# Fitting a minibinder to a bacterial ATP-binding protein

How can one small protein satisfy a surface where greasy side chains lie among charged and polar ones? Covering the nonpolar parts is usually favorable, but any polar group that loses its water in the process needs a new partner. That is the problem posed by this site, formed by helices and loops of an ATP-binding protein from Pseudomonadota.

Target sequence: MTSSQHLTLHFANSAEEAPRIARRIEYYLHDKKISDSIINKILLCVDELITNIIAHAYTDKQEHAVLLDCKVVDNVIELELRDDGVPFDPTTQTRPDVKLSLENRDIGGLGIHLVMTLMDKVEYQREGDFNVLKARISTNSRG

Starting binder, with 73 residues in three helices: SIEREIEAFLKEMKSVAKELEDVDPRGAEFFRIILDAAIKKFNEYKRTKDEYTLGIVLEFGSVLRERAKRILQ

This is the structural model for those sequences.
Amino acid sequence: MTSSQHLTLHFANSAEEAPRIARRIEYYLHDKKISDSIINKILLCVDELITNIIAHAYTDKQEHAVLLDCKVVDNVIELELRDDGVPFDPTTQTRPDVKLSLENRDIGGLGIHLVMTLMDKVEYQREGDFNVLKARISTNSRG
Amino acid sequence: SIEREIEAFLKEMKSVAKELEDVDPRGAEFFRIILDAAIKKFNEYKRTKDEYTLGIVLEFGSVLRERAKRILQ
Repeated sequence: MTSSQHLTLHFANSAEEAPRIARRIEYYLHDKKISDSIINKILLCVDELITNIIAHAYTDKQEHAVLLDCKVVDNVIELELRDDGVPFDPTTQTRPDVKLSLENRDIGGLGIHLVMTLMDKVEYQREGDFNVLKARISTNSRG
Repeated sequence: SIEREIEAFLKEMKSVAKELEDVDPRGAEFFRIILDAAIKKFNEYKRTKDEYTLGIVLEFGSVLRERAKRILQ
């Protein structure tokens, strides 16, 4: 019964946490029989989303907690990330500045178009004091 | 032109992906996922000339450059 529960992780807003988070998610998804192709897309998206939170949610140098939830329901993988940082919707920050060359672009943690390209759906909501980002991908799409 | 610059960049990134295989096979796998997405989006830009699409290609390129720098340097 509990073995079918979702994965919930609390972690510091620090890049040092990323390898541990990735291993926990990979193990969970392997246990759910998710293909390596989809797992790799999920891990890449999680890396970009965590980088985004570290880069944009907090303006101080103090340690803050982030929540990640991952579940597999009816052949859909759903990710949810919650942080209590400043309001920041990465899905609306996507007006690219085409006047910048590849050499001059600041790549400091917004990979949201990559996430939106790899996932079937990405949604943002501000819920009280929390930024909540949800992303979904089907486990049986193009297999 | 910007199209020629992007074509040259993507060609370089294909070579970088091969280098990464020997150093960090898992990182090379992630790099190729991003690279494939960038190539597909660039092909879309070449067909449509849509400036928003160009911006997405540039974002993917920046992610590729940063990942290459972290692993190879």

All structures and binding effects here come from models, and experiments might show something different.

At the start, the binder's second helix lies against target N40, L43, L44, L114 and L118. Its third helix meets target H113 and the nearby loops, and forms salt bridges to D47 and E48. Each round mutates the parent sequence, meaning the best design so far, and is compared with it.

## Round 1: F30Q and G61K

What happens when F30Q in the second helix is combined with G61K in the third?

The pair is predicted to boost binding. Binder F30 rests against target N40 and L43, whereas Q30 lies against N40 and L44 and hydrogen-bonds to N40, one amide pairing with another. Binder R26 also gains a bond to N40. K61 has no lasting target contact, though replacing glycine may steady the helix. Neither mutation can be credited alone, and both enter the parent sequence.

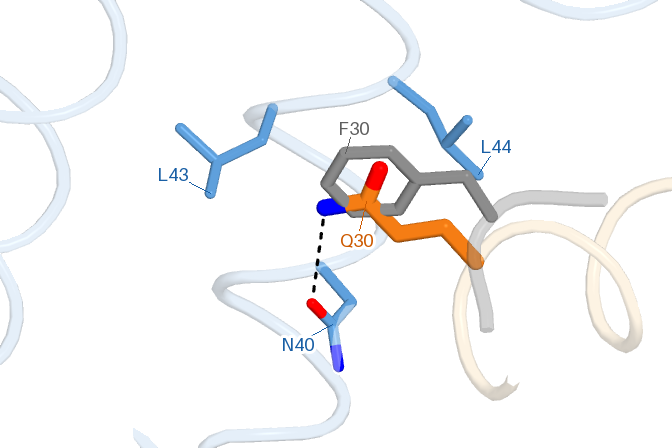
F30Q beside target N40, L43 and L44, with the old side chain gray, the new one orange and target residues blue. Only one of the repeated predictions is pictured each time, with dashes for its possible hydrogen bonds; the discussion ignores those that don't recur across predictions.

## Round 2: Q30Y and E51L

How does the binder fare with Q30Y plus E51L in the third helix?

Predicted affinity is far lower. Y30 covers target N40, L43 and L44 but lacks glutamine's hydrogen bond to N40, and binder R26 loses its bond there too. L51 gives up glutamate's faint contact with target R95 and V98. Leaving N40 short of polar partners may be the cost, although the two mutations cannot be separated. Both are dropped.

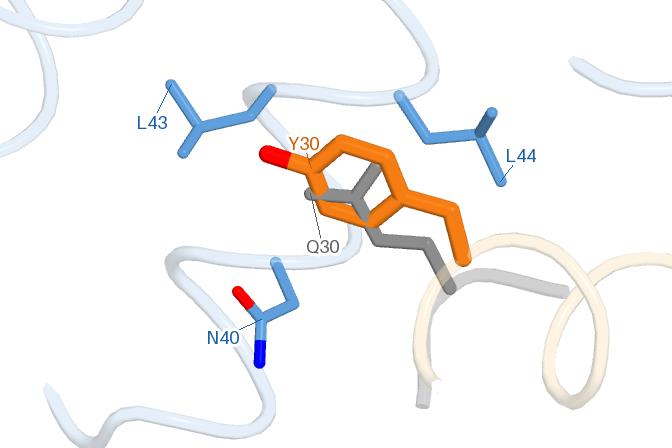
Q30Y with target N40, L43 and L44.

## Round 3: E59T

What does E59T do in the third helix?

This design is predicted to bind much worse. Binder E59 hydrogen-bonds to target H113 and to the backbone from G111 through L114, where a loop becomes a helix. The first turn of a helix exposes NH groups that suit a carboxylate. Threonine, short and neutral, only leans on target L110, and the binder shifts position. Losing that anchor probably explains the drop, and E59 stays.

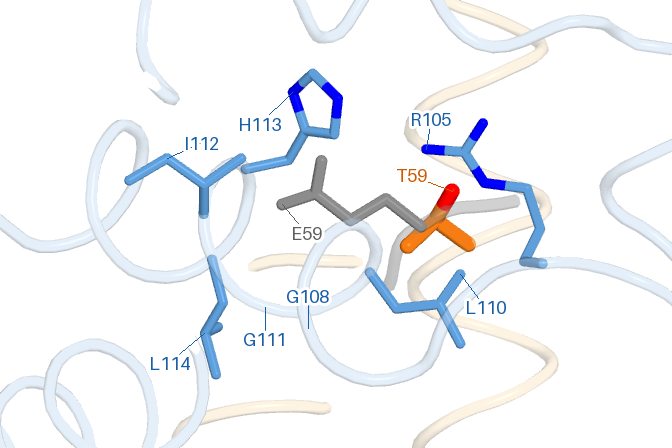
E59T with target R105, G108 and L110 through L114.

## Round 4: F60W

What about the neighboring position, with F60W?

Tryptophan is predicted to diminish binding. It keeps phenylalanine's contacts with target H113 and L114 and adds a hydrogen bond to the L110 backbone. However, binder E59 loses its backbone bonds to G111 and I112. The larger ring may gain its own bond at the expense of its neighbor's, so the parent sequence keeps F60.

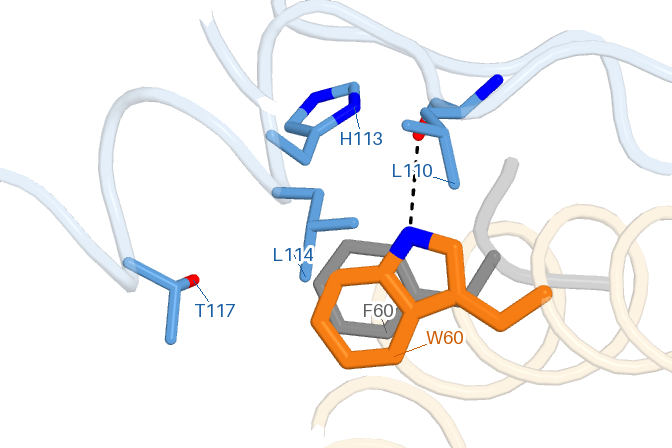
F60W with target L110, H113, L114 and T117.

## Round 5: A37V

How does A37V in the second helix affect the interface?

With valine, the binder is predicted to bind better. A37 only grazes target L114 and T117, while V37 sits against T117. The branched side chain plausibly fills a small gap, enough to outweigh the loss of binder E59's bond to the G111 backbone. A37V joins the parent sequence.

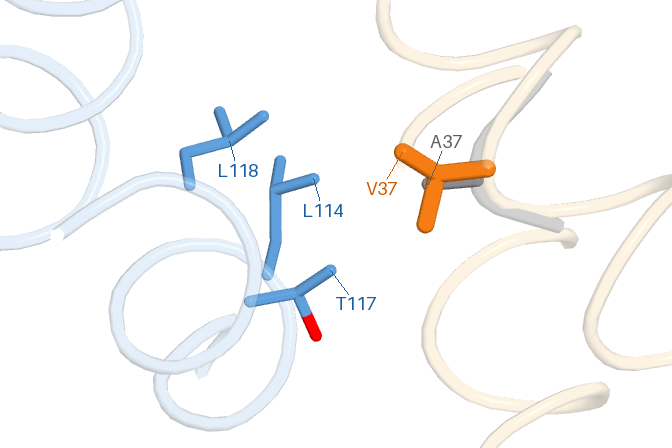
A37V with target L114, T117 and L118.

## Round 6: E51R and F60Y

What follows from making E51R and F60Y together?

Predicted affinity is much lower. R51 makes firmer contact with target V98, and Y60 adds contact with L110 and hydrogen bonds to H113 and the L114 backbone. Yet the binder moves, and the bonds from its Q30 to N40 and its E59 to I112 disappear. Tyrosine may compete with E59 for the same partners, but R51 could share the blame. Neither is kept.

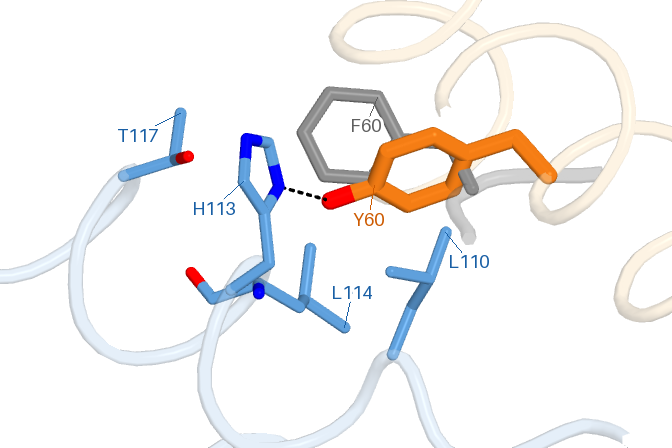
F60Y with target L110, H113, L114 and T117.

## Round 7: F60E and R65K

How do F60E and R65K work as a pair?

They are predicted to diminish binding sharply. E60 makes no sustained contact where phenylalanine covers target H113 and L114, and binder E59 loses its backbone bonds to those residues. The shorter K65 merely brushes target R105, whose backbone R65 hydrogen-bonds to. A charge probably suits the nonpolar spot at 60 poorly, though either mutation could contribute. The parent sequence is unchanged.

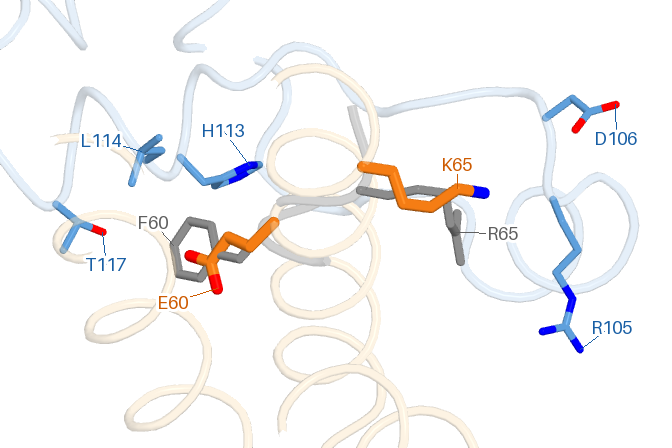
R65K and F60E with target R105, D106, H113, L114 and T117.

## Round 8: E51Q and E59I

What if two glutamates change at once, through E51Q and E59I?

The result is predicted to bind far worse. Q51, like E51, hardly reaches target V98. I59 nestles against target P96, L110 and H113, but its side chain cannot hydrogen-bond, and binder Q30 also loses N40. E51Q is not tested alone, but the outcome fits the idea that nonpolar contact cannot replace the carboxylate at 59. Both mutations are discarded.

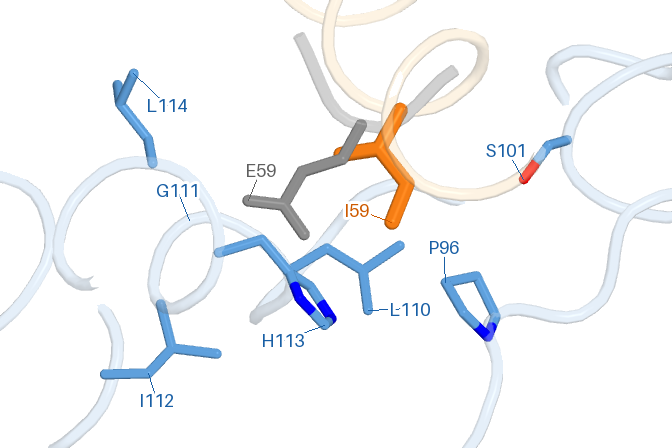
E59I with target P96, S101 and L110 through L114.

## Round 9: S62E

What is the effect of S62E in the third helix?

Predicted affinity is about the same. Serine skims target G108, and glutamate skims S101 and R105 without forming a salt bridge. The side chain seems too loosely engaged for this exchange to matter, and S62 remains.

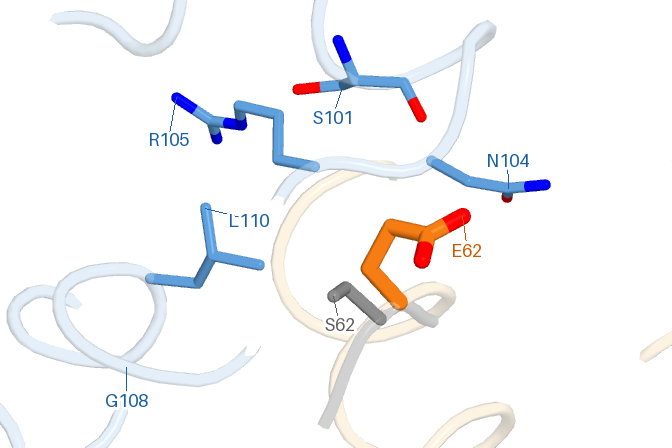
S62E with target S101, N104, R105, G108 and L110.

## Round 10: I34V

What comes of I34V, which removes one carbon in the second helix?

Predicted affinity is higher. V34 touches the same target leucines as isoleucine, L44 and L114. Elsewhere, binder E29 gains a hydrogen bond to target N40, and binder R67 gains contact with L44. The smaller side chain may let the helices settle more comfortably, though its own contacts do not explain the gain. I34V is carried forward.

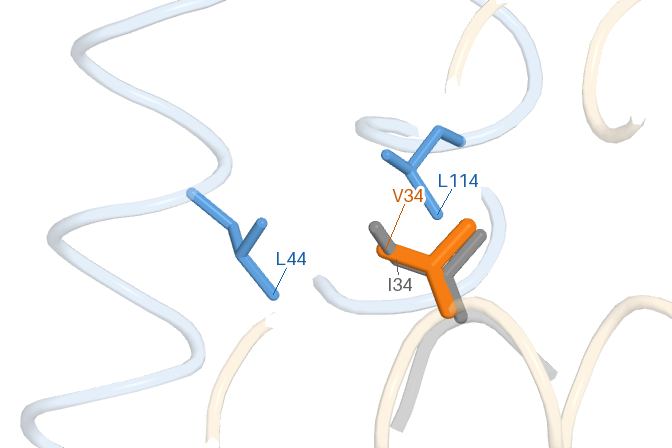
I34V with target L44 and L114.

## Round 11: S62P

How does the third helix respond to S62P?

Proline is predicted to diminish binding greatly. Serine's light contacts with target D106 and G108 vanish, the binder shifts, and its E59 loses contact with G111 and a bond to the H113 backbone. Proline lacks the backbone NH that a helix relies on, so it probably distorts the turn next to E59. It is not adopted.

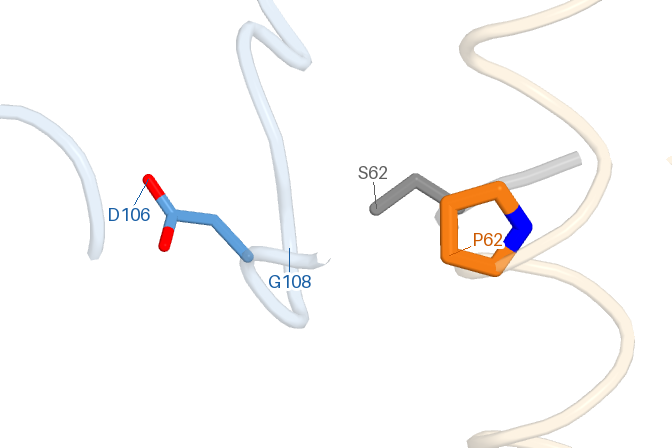
S62P with target D106 and G108.

## Round 12: E59T

What does E59T do now that the parent sequence carries V34 and V37?

It is again predicted to bind worse, though by less than before. T59 touches target L110 in place of glutamate's bonds to H113 and the I112 to L114 backbone, and binder Y52 loses its bond to H113. The two valines apparently cannot make up for this, so E59 is retained.

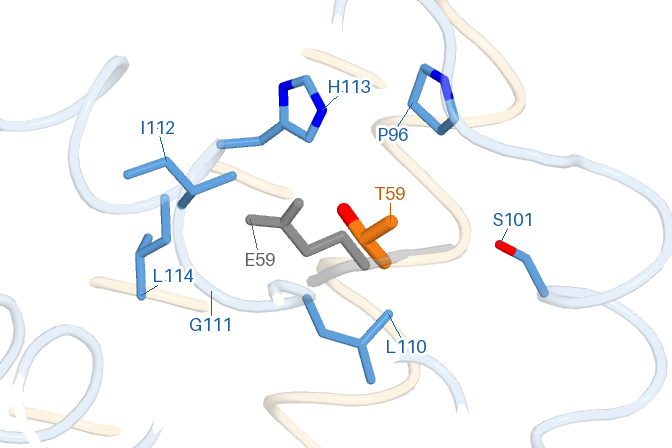
E59T with target P96, S101 and L110 through L114.

## Round 13: I56L and S62P

What happens when I56L accompanies S62P in the third helix?

Predicted affinity is far lower. L56 rests on target H113 just as isoleucine does, while P62 has no stable contact and binder E59 loses hydrogen bonds to H113. Proline alone causes a large predicted drop, so it is the likely cause, and the effect of I56L remains unclear. Neither is carried forward.

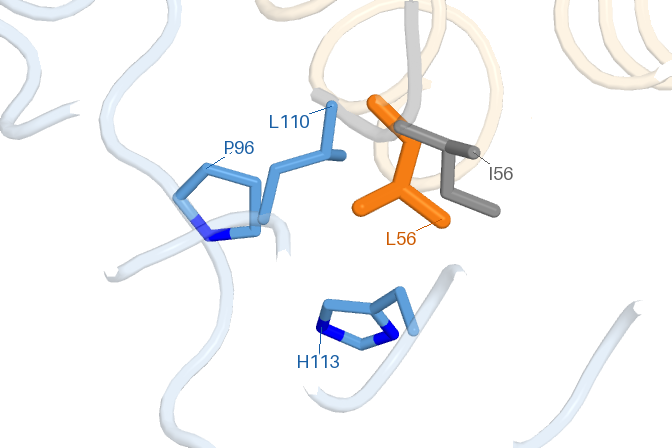
I56L with target P96, L110 and H113.

## Round 14: V37A and E59T

How does the design fare with V37A and E59T combined?

This version is predicted to bind much worse. A37 withdraws from close contact with target T117, and T59 again trades glutamate's hydrogen bonds for contact with L110. The drop exceeds that for E59T alone in the same parent sequence, supporting a separate contribution from V37. Both mutations are set aside.

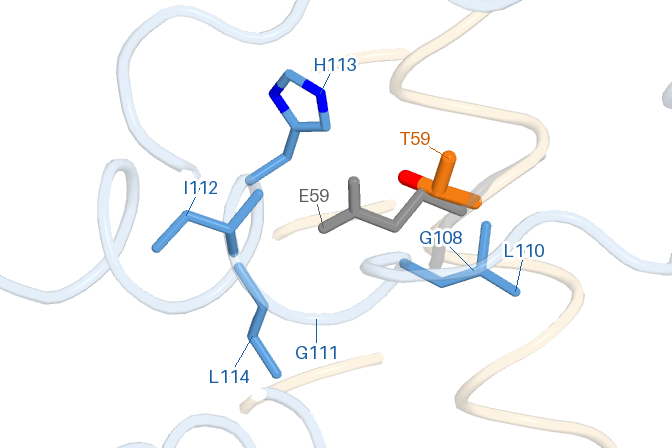
E59T with target G108 and L110 through L114.

## Round 15: L54D

What does L54D do near the beginning of the third helix?

Aspartate is predicted to diminish binding substantially. Binder L54 lies against target V98, while D54 finds no consistent partner, and a regained bond from binder E59 to G111 does not compensate. The change removes a nonpolar contact and may also weaken the helix, since aspartate is a poor helix former. L54 stays.

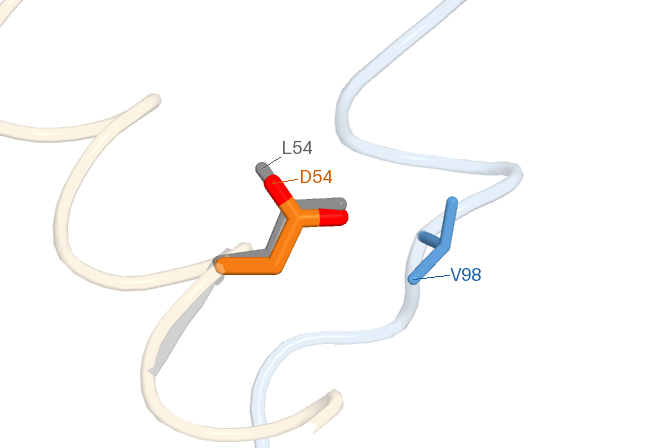
L54D with target V98.

## Round 16: L58K

What about L58K, one turn further along?

The binder is predicted to bind about as well. Leucine only brushes target S101, and lysine brushes S101 and L102, although binder E29 loses its bond to N40. This position at the rim probably lets a charge stay in water. The parent sequence keeps L58.

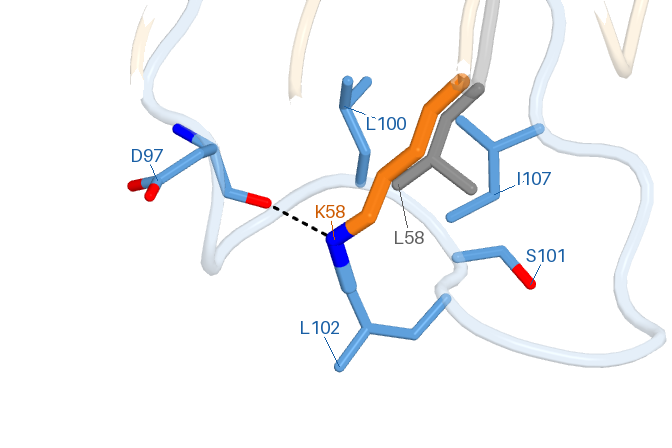
L58K with target D97, L100, S101, L102 and I107.

## Round 17: V63Y

How does V63Y in the third helix turn out?

Predicted affinity is much lower. Valine scarcely touches target E48 and L114, whereas tyrosine presses against E48 and hydrogen-bonds to it. Meanwhile, binder E59 loses contact with G111 and its bond to the H113 backbone, and binder E29 loses its bond to N40. The bulky ring may push the partners out of alignment, and V63 is kept.

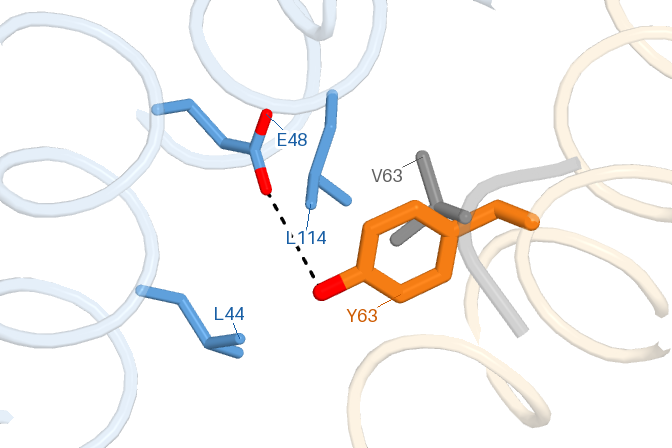
V63Y with target L44, E48 and L114.

## The final design

The best design is the one from round 10, carrying F30Q, I34V, A37V and G61K. It is predicted to bind far better than the start, and its interface is modelled with confidence.

Final sequence: SIEREIEAFLKEMKSVAKELEDVDPRGAEQFRIVLDVAIKKFNEYKRTKDEYTLGIVLEFKSVLRERAKRILQ

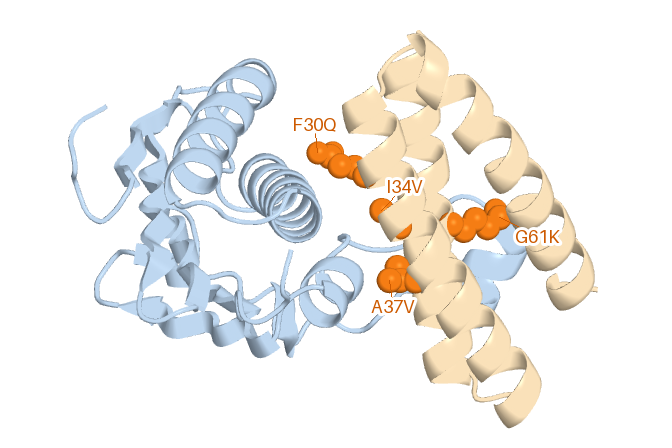
The whole final complex, with the target pale blue, the binder pale orange and side chains that differ from the start as orange spheres.

## What does this target want from a binder?

The predictions most clearly favor glutamate at binder position 59, bonding to target H113 and the backbone from I112 to L114. Beside it, they favor phenylalanine at 60 against H113 and L114, and leucine at 54 against V98. In the second helix they favor compact valines, at 34 against L44 and L114 and at 37 against T117.

Target N40 appears to suit polar partners, supplied by binder R26, E29 and Q30, although Q30 is never tested alone. The final model also has salt bridges from binder R26 to target E26, R65 to D106, and R67 and R70 to D47, whose individual value is unknown. Binder positions 58 and 62 tolerate the charged residues tried there.

The predictions disfavor removing the carboxylate at 59, placing aspartate at 54 or proline at 62, and adding bulk at 60 or 63. On this surface, a new hydrogen bond is not expected to help if making it disturbs the bonds around binder E59.